# Editing a minibinder against a CinA family protein

An aspartate projects from a helix of the target, a CinA family protein from Pseudomonadota, placing a negative charge among hydrophobic side chains. Beside it runs the strand with which a 66-residue minibinder pairs.

Target sequence: MSQSEHKQPESRQHKPGPPEQDITEQELRDLAEQLGQCLVANKVKLASAESCTGGWIAKIITDIPGSSAWFTGSVVCYSNESKQSLLDVRADTLAEFGAVSGETVLEMSDGLFAHTDADIVVSVSGIAGPGGGSEDKPVGLVWLSWGKRDKTVIANPFHFAGDREAVRKQSIRQALEELLDLMVCD

Starting binder sequence: MARIYIIPDPDDPYAVLVLRRDPGEDPELLETYRFEPSEPPDTIAERHRATLRFKRALRRRLDALR

This is the structural model for those sequences.
């Protein structure tokens, strides 16, 4: 069967669990297509900043024919140095709070607004694993920030279960869902 | 232009901070909003999810004023 033991029944964890079925790339593309219809209708453009997702948000979006009408671009800023040089994240912020923090993802979003013509943005930084976690910042911790130009930006932490791929897919789904929520309620 | 942020309060799991950041400055706390869920969450992750719904509603209110 296509459902392997690696997708075993959910175990109780300290973080919100995904639905019992696995996230597929088609599900992510469907969300992105829905978002794109909304953005086109409102004549607004999206940019993303990605660390732990490695460009996968941009890949999902650009899989959709015609996405250039609503997606202006993405910055993959995997290292602390690239967050500083590409998005103007402050060295003090990285030193004090670390790359996986609300403070950092807020500055990543500010950097997108400063360097792109996007009207809405989403920024992602987290620990997809299997290594890189600590007691304070465990594997599966992912911070997202999102908002509209000249409006309020939210930052929120999420604790995703599963392996590296599952954490990354959940991060992508969460990002797209928050952007949909942002557009539906405005 | 100054940015308004909403983030979780690191010292109170049922509070969110509204910050203002002028370009080149450190963020300034404008106000703390507290939300108490109807059922206490068991984990840090559940607490963050519970406050997310509150942050979304607060964002809509703040954005409507701007």
């Amino acid at each position: 069967m296509s459902q392997s033991e690696h997708k075993q029944p959910e175990s109780r964890q300290h973080k919100p669990g995904p639905p019992e079925q696995d996230i597929t790339e088609q599900e992510l593309r469907d969300l992105a297509e829905q978002l794109g219809q909304c953005l086109v209708a409102n004549k607004v453009k999206l940019a993303s900043a990605e660390s732990c997702t490695g460009g996968w948000i941009a890949k999902i979006i650009t899989d959709i024919p015609g996405s250039s009408a609503w997606f202006t671009g993405s910055v993959v800023c995997y290292s602390n140095e690239s967050k500083q040089s590409l998005l103007d994240v402050r060295a003090d912020t990285l030193a004090e709070f670390g790359a996986v923090s609300g403070e950092t993802v807020l500055e990543m979003s500010d950097g997108l607004f400063a360097h792109t013509d996007a009207d809405i943005v989403v920024s992602v930084s987290g620990i997809a694993g299997p290594g890189g976690g600590s007691e304070d910042k465990p594997v599966g911790l992912v911070w997202l920030s999102w908002g509209k130009r000249d409006k309020t930006v939210i930052a929120n932490p999420f604790h995703f279960a599963g392996d590296r791929e599952a954490v990354r897919k959940q991060s992508i789904r969460q990002a797209l869902e928050e952007l949909l929520d942002l557009m539906v309620c405005d | 232009m100054a940015r308004i942020y909403i983030i979780p309060d690191p010292d109170d799991p049922y509070a969110v901070l509204v910050l203002r950041r002028d370009p080149g400055e450190d963020p300034e706390l404008l106000e703390t909003y507290r939300f108490e869920p109807s059922e206490p969450p068991d984990t840090i992750a559940e607490r963050h999810r519970a406050t997310l719904r509150f942050k979304r509603a607060l964002r809509r209110r703040l954005d409507a004023l701007r």

That aspartate is target D110, met by binder R3, Y5 and R21. The binder's first strand forms backbone hydrogen bonds with target V153 and A155, while its helix lies along the same target strand and reaches target E178 and D181. All structures and binding effects here are computed rather than measured, and may be mistaken.

Each variant is made from and compared with the current lead, initially the starting design.

## Y5→S

On the binder's first strand, what does shrinking Y5 to serine do?

Predicted binding hardly changes, and the edit is not kept. The tyrosine rests against target L106 and D110 and hydrogen-bonds to D110. Serine retains only the L106 contact. Binder R21 now also touches L106, which may offset the missing ring.

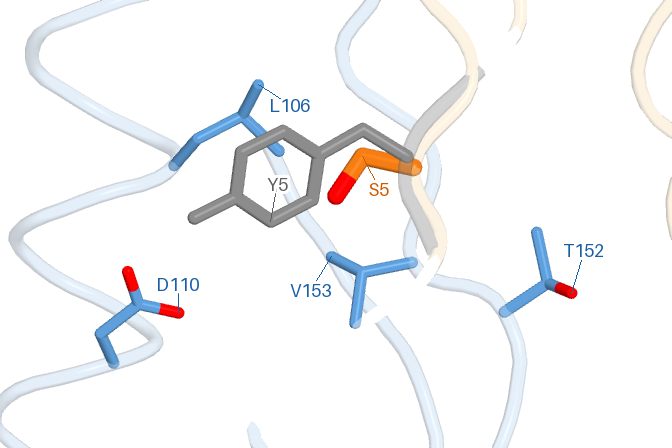
Y5→S, with the old side chain in gray, the new one in orange, and target L106, D110, T152 and V153 in blue. Each close-up shows one of several predicted models, with close polar atoms joined by dashes; a bond that most other predictions lack is treated as absent in the text.

## R66→Q

How does glutamine fare in place of R66, at the binder's tail?

No real gain or loss is predicted, so arginine stays. It hydrogen-bonds to the backbone of target D150 and leans on target K151, whereas glutamine only grazes that loop. Chain ends are often mobile, so these contacts may be worth little.

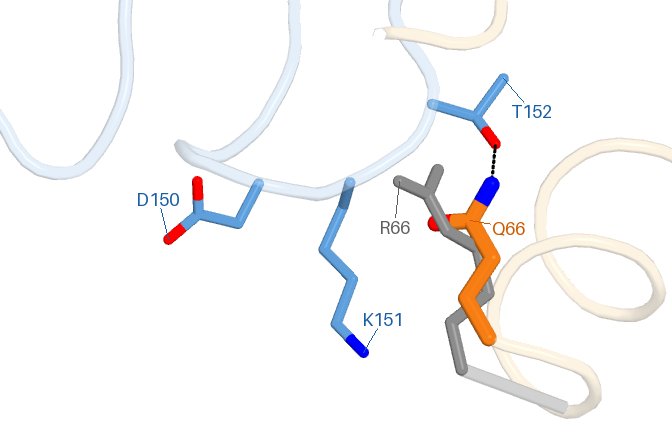
R66→Q beside target D150, K151 and T152.

## Y5→K

What if binder Y5 becomes a lysine, next to target D110?

This is expected to hurt binding badly, and the edit is dropped. Tyrosine has a defined place against target L106 and D110, but the lysine variant cannot be reliably positioned on the target. With no new contacts to inspect, the cause is uncertain, though a nearby opposite charge is evidently no guarantee of a fit.

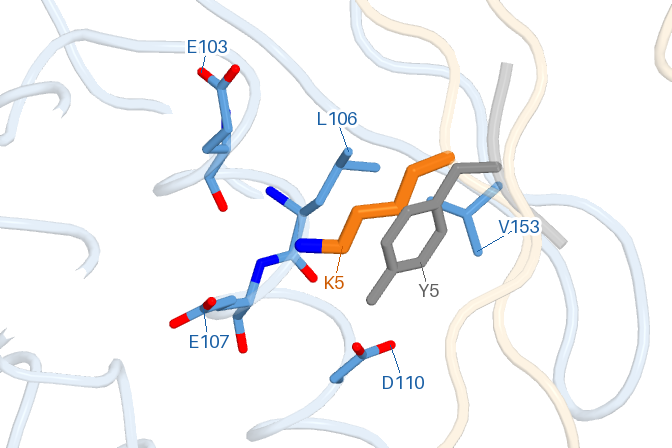
Y5→K laid onto the earlier design's pose, near target E103, L106, E107 and D110.

## K55→E

What follows from reversing the charge of K55 in the binder's helix?

A large predicted loss follows, and lysine is retained. It lies against target I154 and N156, hydrogen-bonding to N156 and the A155 backbone. With glutamate the binder shifts, and the new side chain bonds to target T152 instead. Some contacts form elsewhere, but binder L52 leaves target W146, N156 and F158. A negative charge may be unwelcome on a helix that faces target E178 and D181.

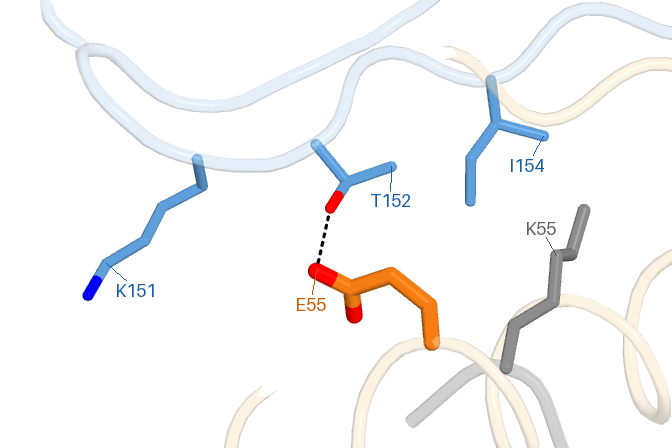
K55→E with target K151, T152 and I154, the old binder laid onto the new pose.

## R3→Y

How does the binder's first strand respond to tyrosine in place of R3?

The edit is predicted to impair binding severely and is discarded. Arginine forms a salt bridge with target D110 and lies against target F113 and V153. The variant has no trustworthy modelled placement. Tyrosine could offer hydrophobic contact but cannot supply the positive charge, a plausible reason for the loss.

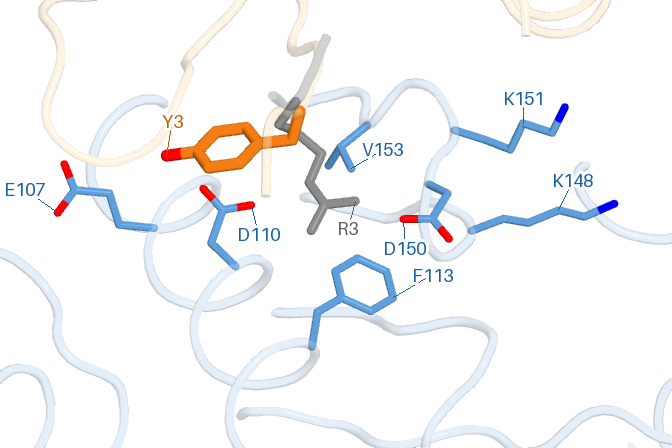
R3→Y laid onto the earlier design's pose, near target D110, F113 and V153.

## A45→Q

What comes of lengthening A45, in the binder's helix, to glutamine?

It is expected to help, and this variant becomes the current lead. Alanine makes no lasting contact with the target, while glutamine reaches target F158 and H159 and hydrogen-bonds to the H159 backbone. Binder H48 also gains contact with F158 and hydrogen bonds to target N156 and H159. Binder K55 loses its bond to the target A155 backbone, but the closer hold on this end of the strand seems to outweigh that.

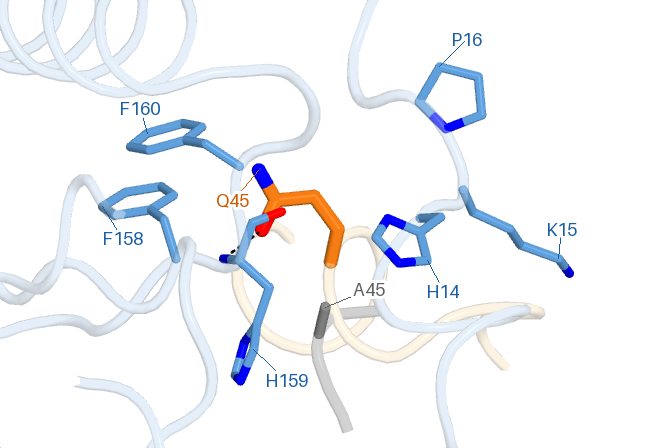
A45→Q with target K15, P16, F158, H159 and F160.

## Y5→S, with Q45 present

Now that the binder carries Q45, what does serine at position 5 do?

This time the predicted loss is large, and tyrosine stays. Where Y5 sat against target L106 and D110, there is now no dependable pose to examine. Contacts do not explain the difference from the earlier attempt, but an edit tolerated in one design need not be tolerated in a close relative.

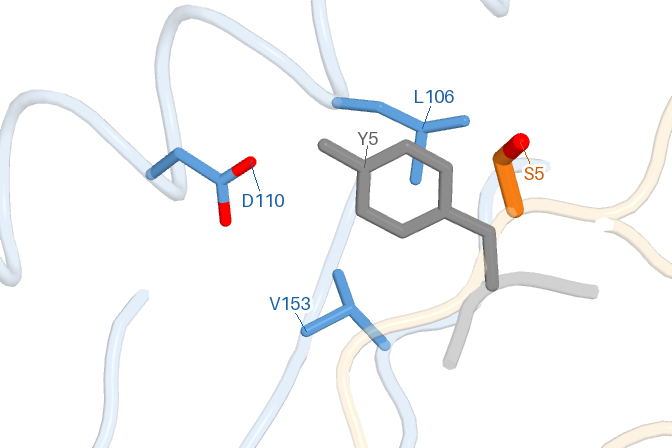
Y5→S laid onto the earlier design's pose, with target L106, D110 and V153.

## R21→Y

On the binder's second strand, what is the effect of exchanging R21 for tyrosine?

The exchange is predicted to impair binding and is not adopted. Arginine touches target E107 and forms a salt bridge with D110, though it sits near the like charge of target R90. Tyrosine lies against target E103, L106 and E107 and hydrogen-bonds to T93 and E107. These contacts apparently cannot make up for losing the D110 salt bridge and another between binder R60 and target D181.

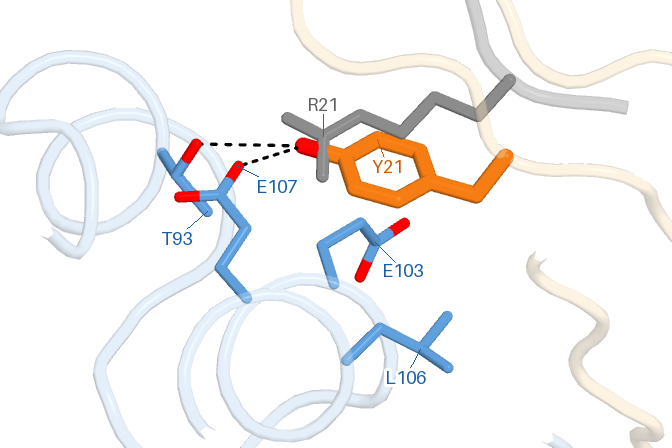
R21→Y with target T93, E103, L106 and E107, the old binder laid onto the new pose.

## D12→F

What happens when D12, in a binder loop, becomes phenylalanine?

A large loss is predicted, so the current lead stands. Neither side chain holds a steady contact with the target. Yet binder Q45 and H48 both lose touch with target F158, and H48 loses its bond to target N156, while binder M1 gains contact with target D150. The effect looks indirect: aspartate may support a loop shape that helps position the helix.

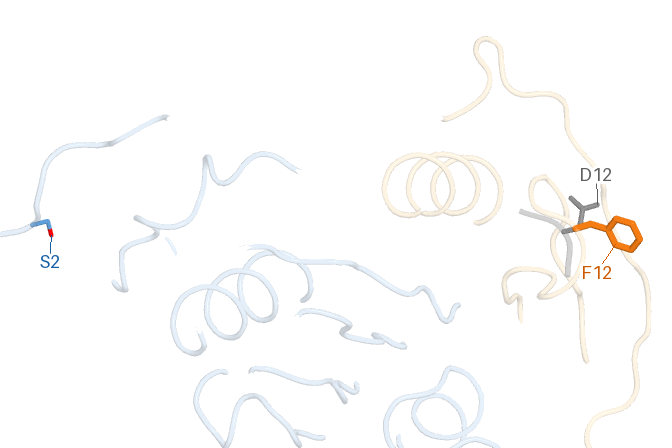
D12→F shown with target S2.

## R3→M

How does methionine, long but uncharged, compare with arginine at binder position 3?

It is expected to hurt, and R3 remains. Methionine touches target L106, giving up arginine's salt bridge to target D110 and its contacts with F113 and V153. Binder H48 also loses hydrogen bonds to target N156 and H159. Together with the tyrosine result, this suggests that the position needs charge as well as reach.

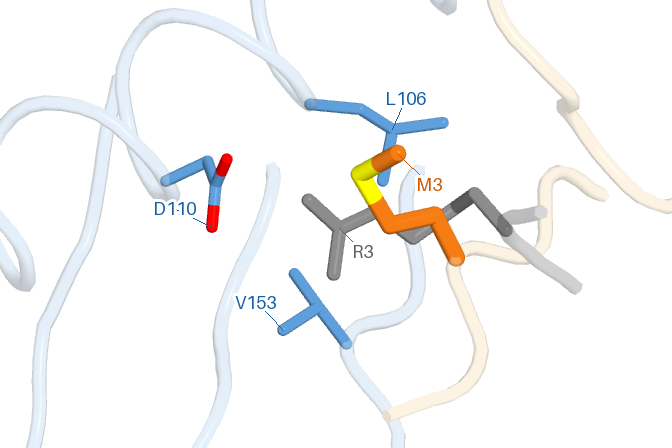
R3→M with target L106, D110 and V153, the old binder laid onto the new pose.

## L62→A

Near the end of the binder's helix, what does trimming L62 to alanine do?

Trimming it is predicted to impair binding greatly, so leucine is kept. Both side chains merely brush target T152, and the only contact lost is the salt bridge from binder R60 to target D181. That scarcely explains so large an effect. Leucine may instead brace the binder's own fold.

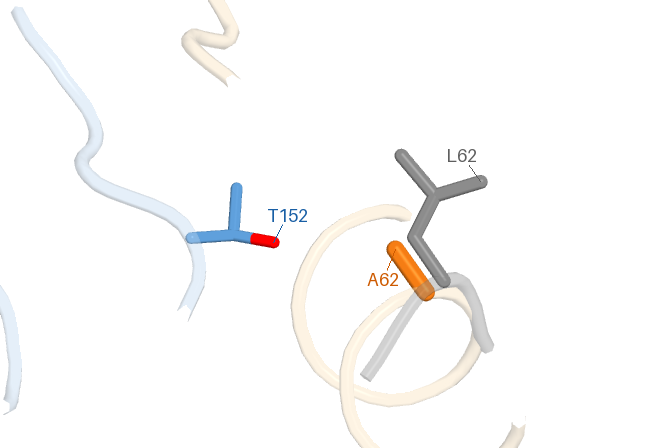
L62→A beside target T152.

## D11→Y

What if the binder's loop residue D11 becomes tyrosine?

Binding is expected to stay about the same, and the edit is not carried forward. Neither residue engages the target consistently, and the only addition is a contact between binder M1 and target D150. Unlike its neighbor at position 12, this position appears to have room for an aromatic ring.

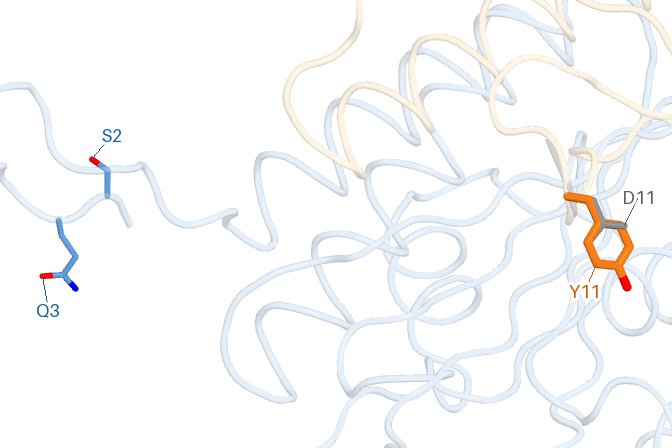
D11→Y shown with target S2 and Q3.

## Q45→W

How does tryptophan do in place of Q45 in the binder's helix?

It brings a large predicted loss, and glutamine stays. Glutamine's contacts with target F158 and H159 disappear, and tryptophan finds no stable partner on the target. Binder H48 also loses its hold on target N156 and H159. Since neither alanine nor tryptophan engages here, the site probably suits a slender polar side chain that can bond to the backbone.

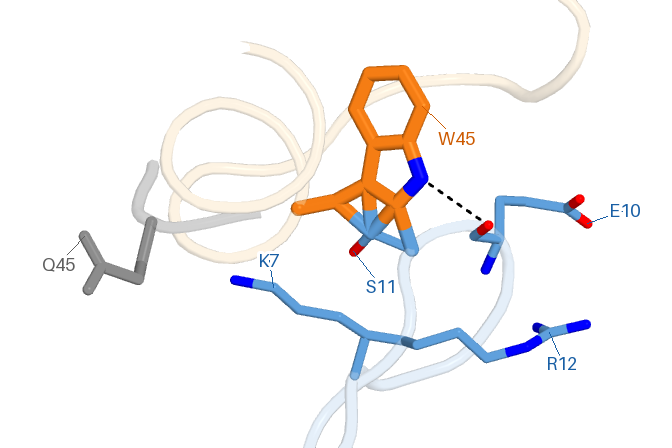
Q45→W with target K7, E10, S11 and R12, the old binder laid onto the new pose.

## K55→Q

What does a neutral glutamine do in place of K55 in the binder's helix?

It is predicted to improve binding, and the variant, which retains Q45, becomes the current lead. By this stage lysine contacts only target N156. Glutamine keeps a hydrogen bond to N156 and restores the contact with target I154 and the bond to the A155 backbone. Binder R3 adds a bond to the target K151 backbone, and binder P8 meets N156. An amide can both donate and accept hydrogen bonds, which may suit this strand better than the charged tip of lysine or glutamate.

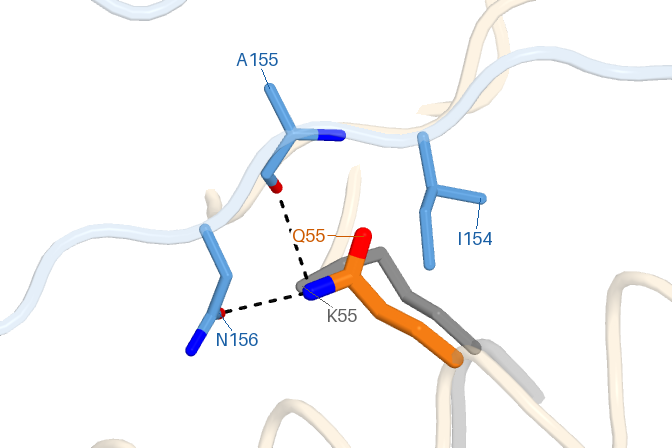
K55→Q with target I154, A155 and N156.

## H48→D

What results from replacing H48, in the binder's helix, with aspartate?

The predicted effect is neutral, leaving the current lead in place. Like histidine, aspartate touches target P157 and F158 and hydrogen-bonds with N156 and H159. It trades packing against H159 for a bond to that residue's backbone. Elsewhere, binder R60 gains target C185, while binder Q45 loses target F158 and binder R59 loses its salt bridge to target D186. The changes seem to balance.

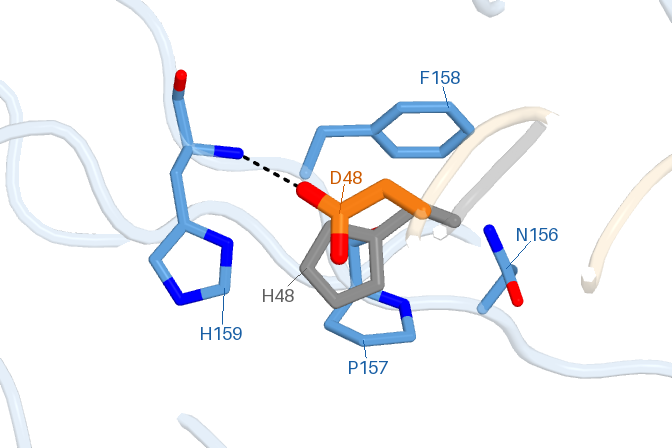
H48→D with target N156, P157, F158 and H159.

## The final design: A45→Q/K55→Q

The best design overall carries A45→Q/K55→Q. It shows a large predicted gain over the start, and its interface is modelled with confidence.

Final binder sequence: MARIYIIPDPDDPYAVLVLRRDPGEDPELLETYRFEPSEPPDTIQERHRATLRFQRALRRRLDALR

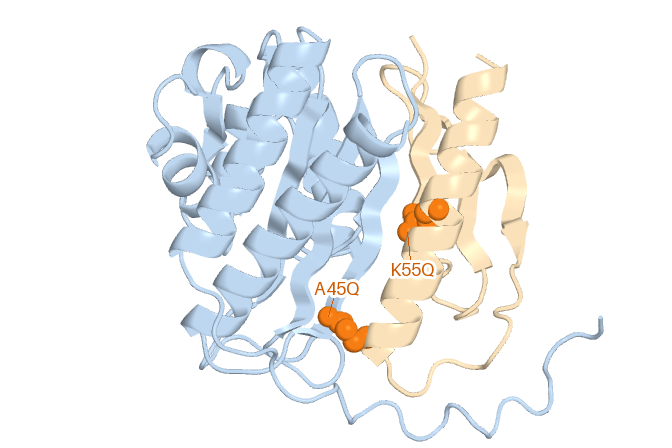
The whole final complex, with the target in pale blue, the binder in pale orange, and the edited side chains Q45 and Q55 as orange spheres.

## What this target wants from a binder

The predictions favor a binder that pairs a strand with target V153 and A155, here through I4 and I6, and surrounds target D110. Arginine is preferred at binder positions 3 and 21, where it forms salt bridges with that aspartate. Tyrosine is the safest choice at binder position 5, covering target L106 and bonding to D110.

Along the binder's helix, they favor glutamine at positions 45 and 55, where it bonds to the target backbone at H159 and A155 respectively. Binder position 48 accepts histidine or aspartate. In the final model, binder L52 rests on target W146, and binder R56, R59 and R60 meet the acidic patch of target E178, D181 and D186, although no variant tests these positions directly.

The predictions argue against uncharged replacements for binder R3 and R21, and against lysine or serine at position 5, tryptophan at 45 and glutamate at 55. They also favor keeping binder D12 and L62, which appear to matter despite having little or no contact with the target.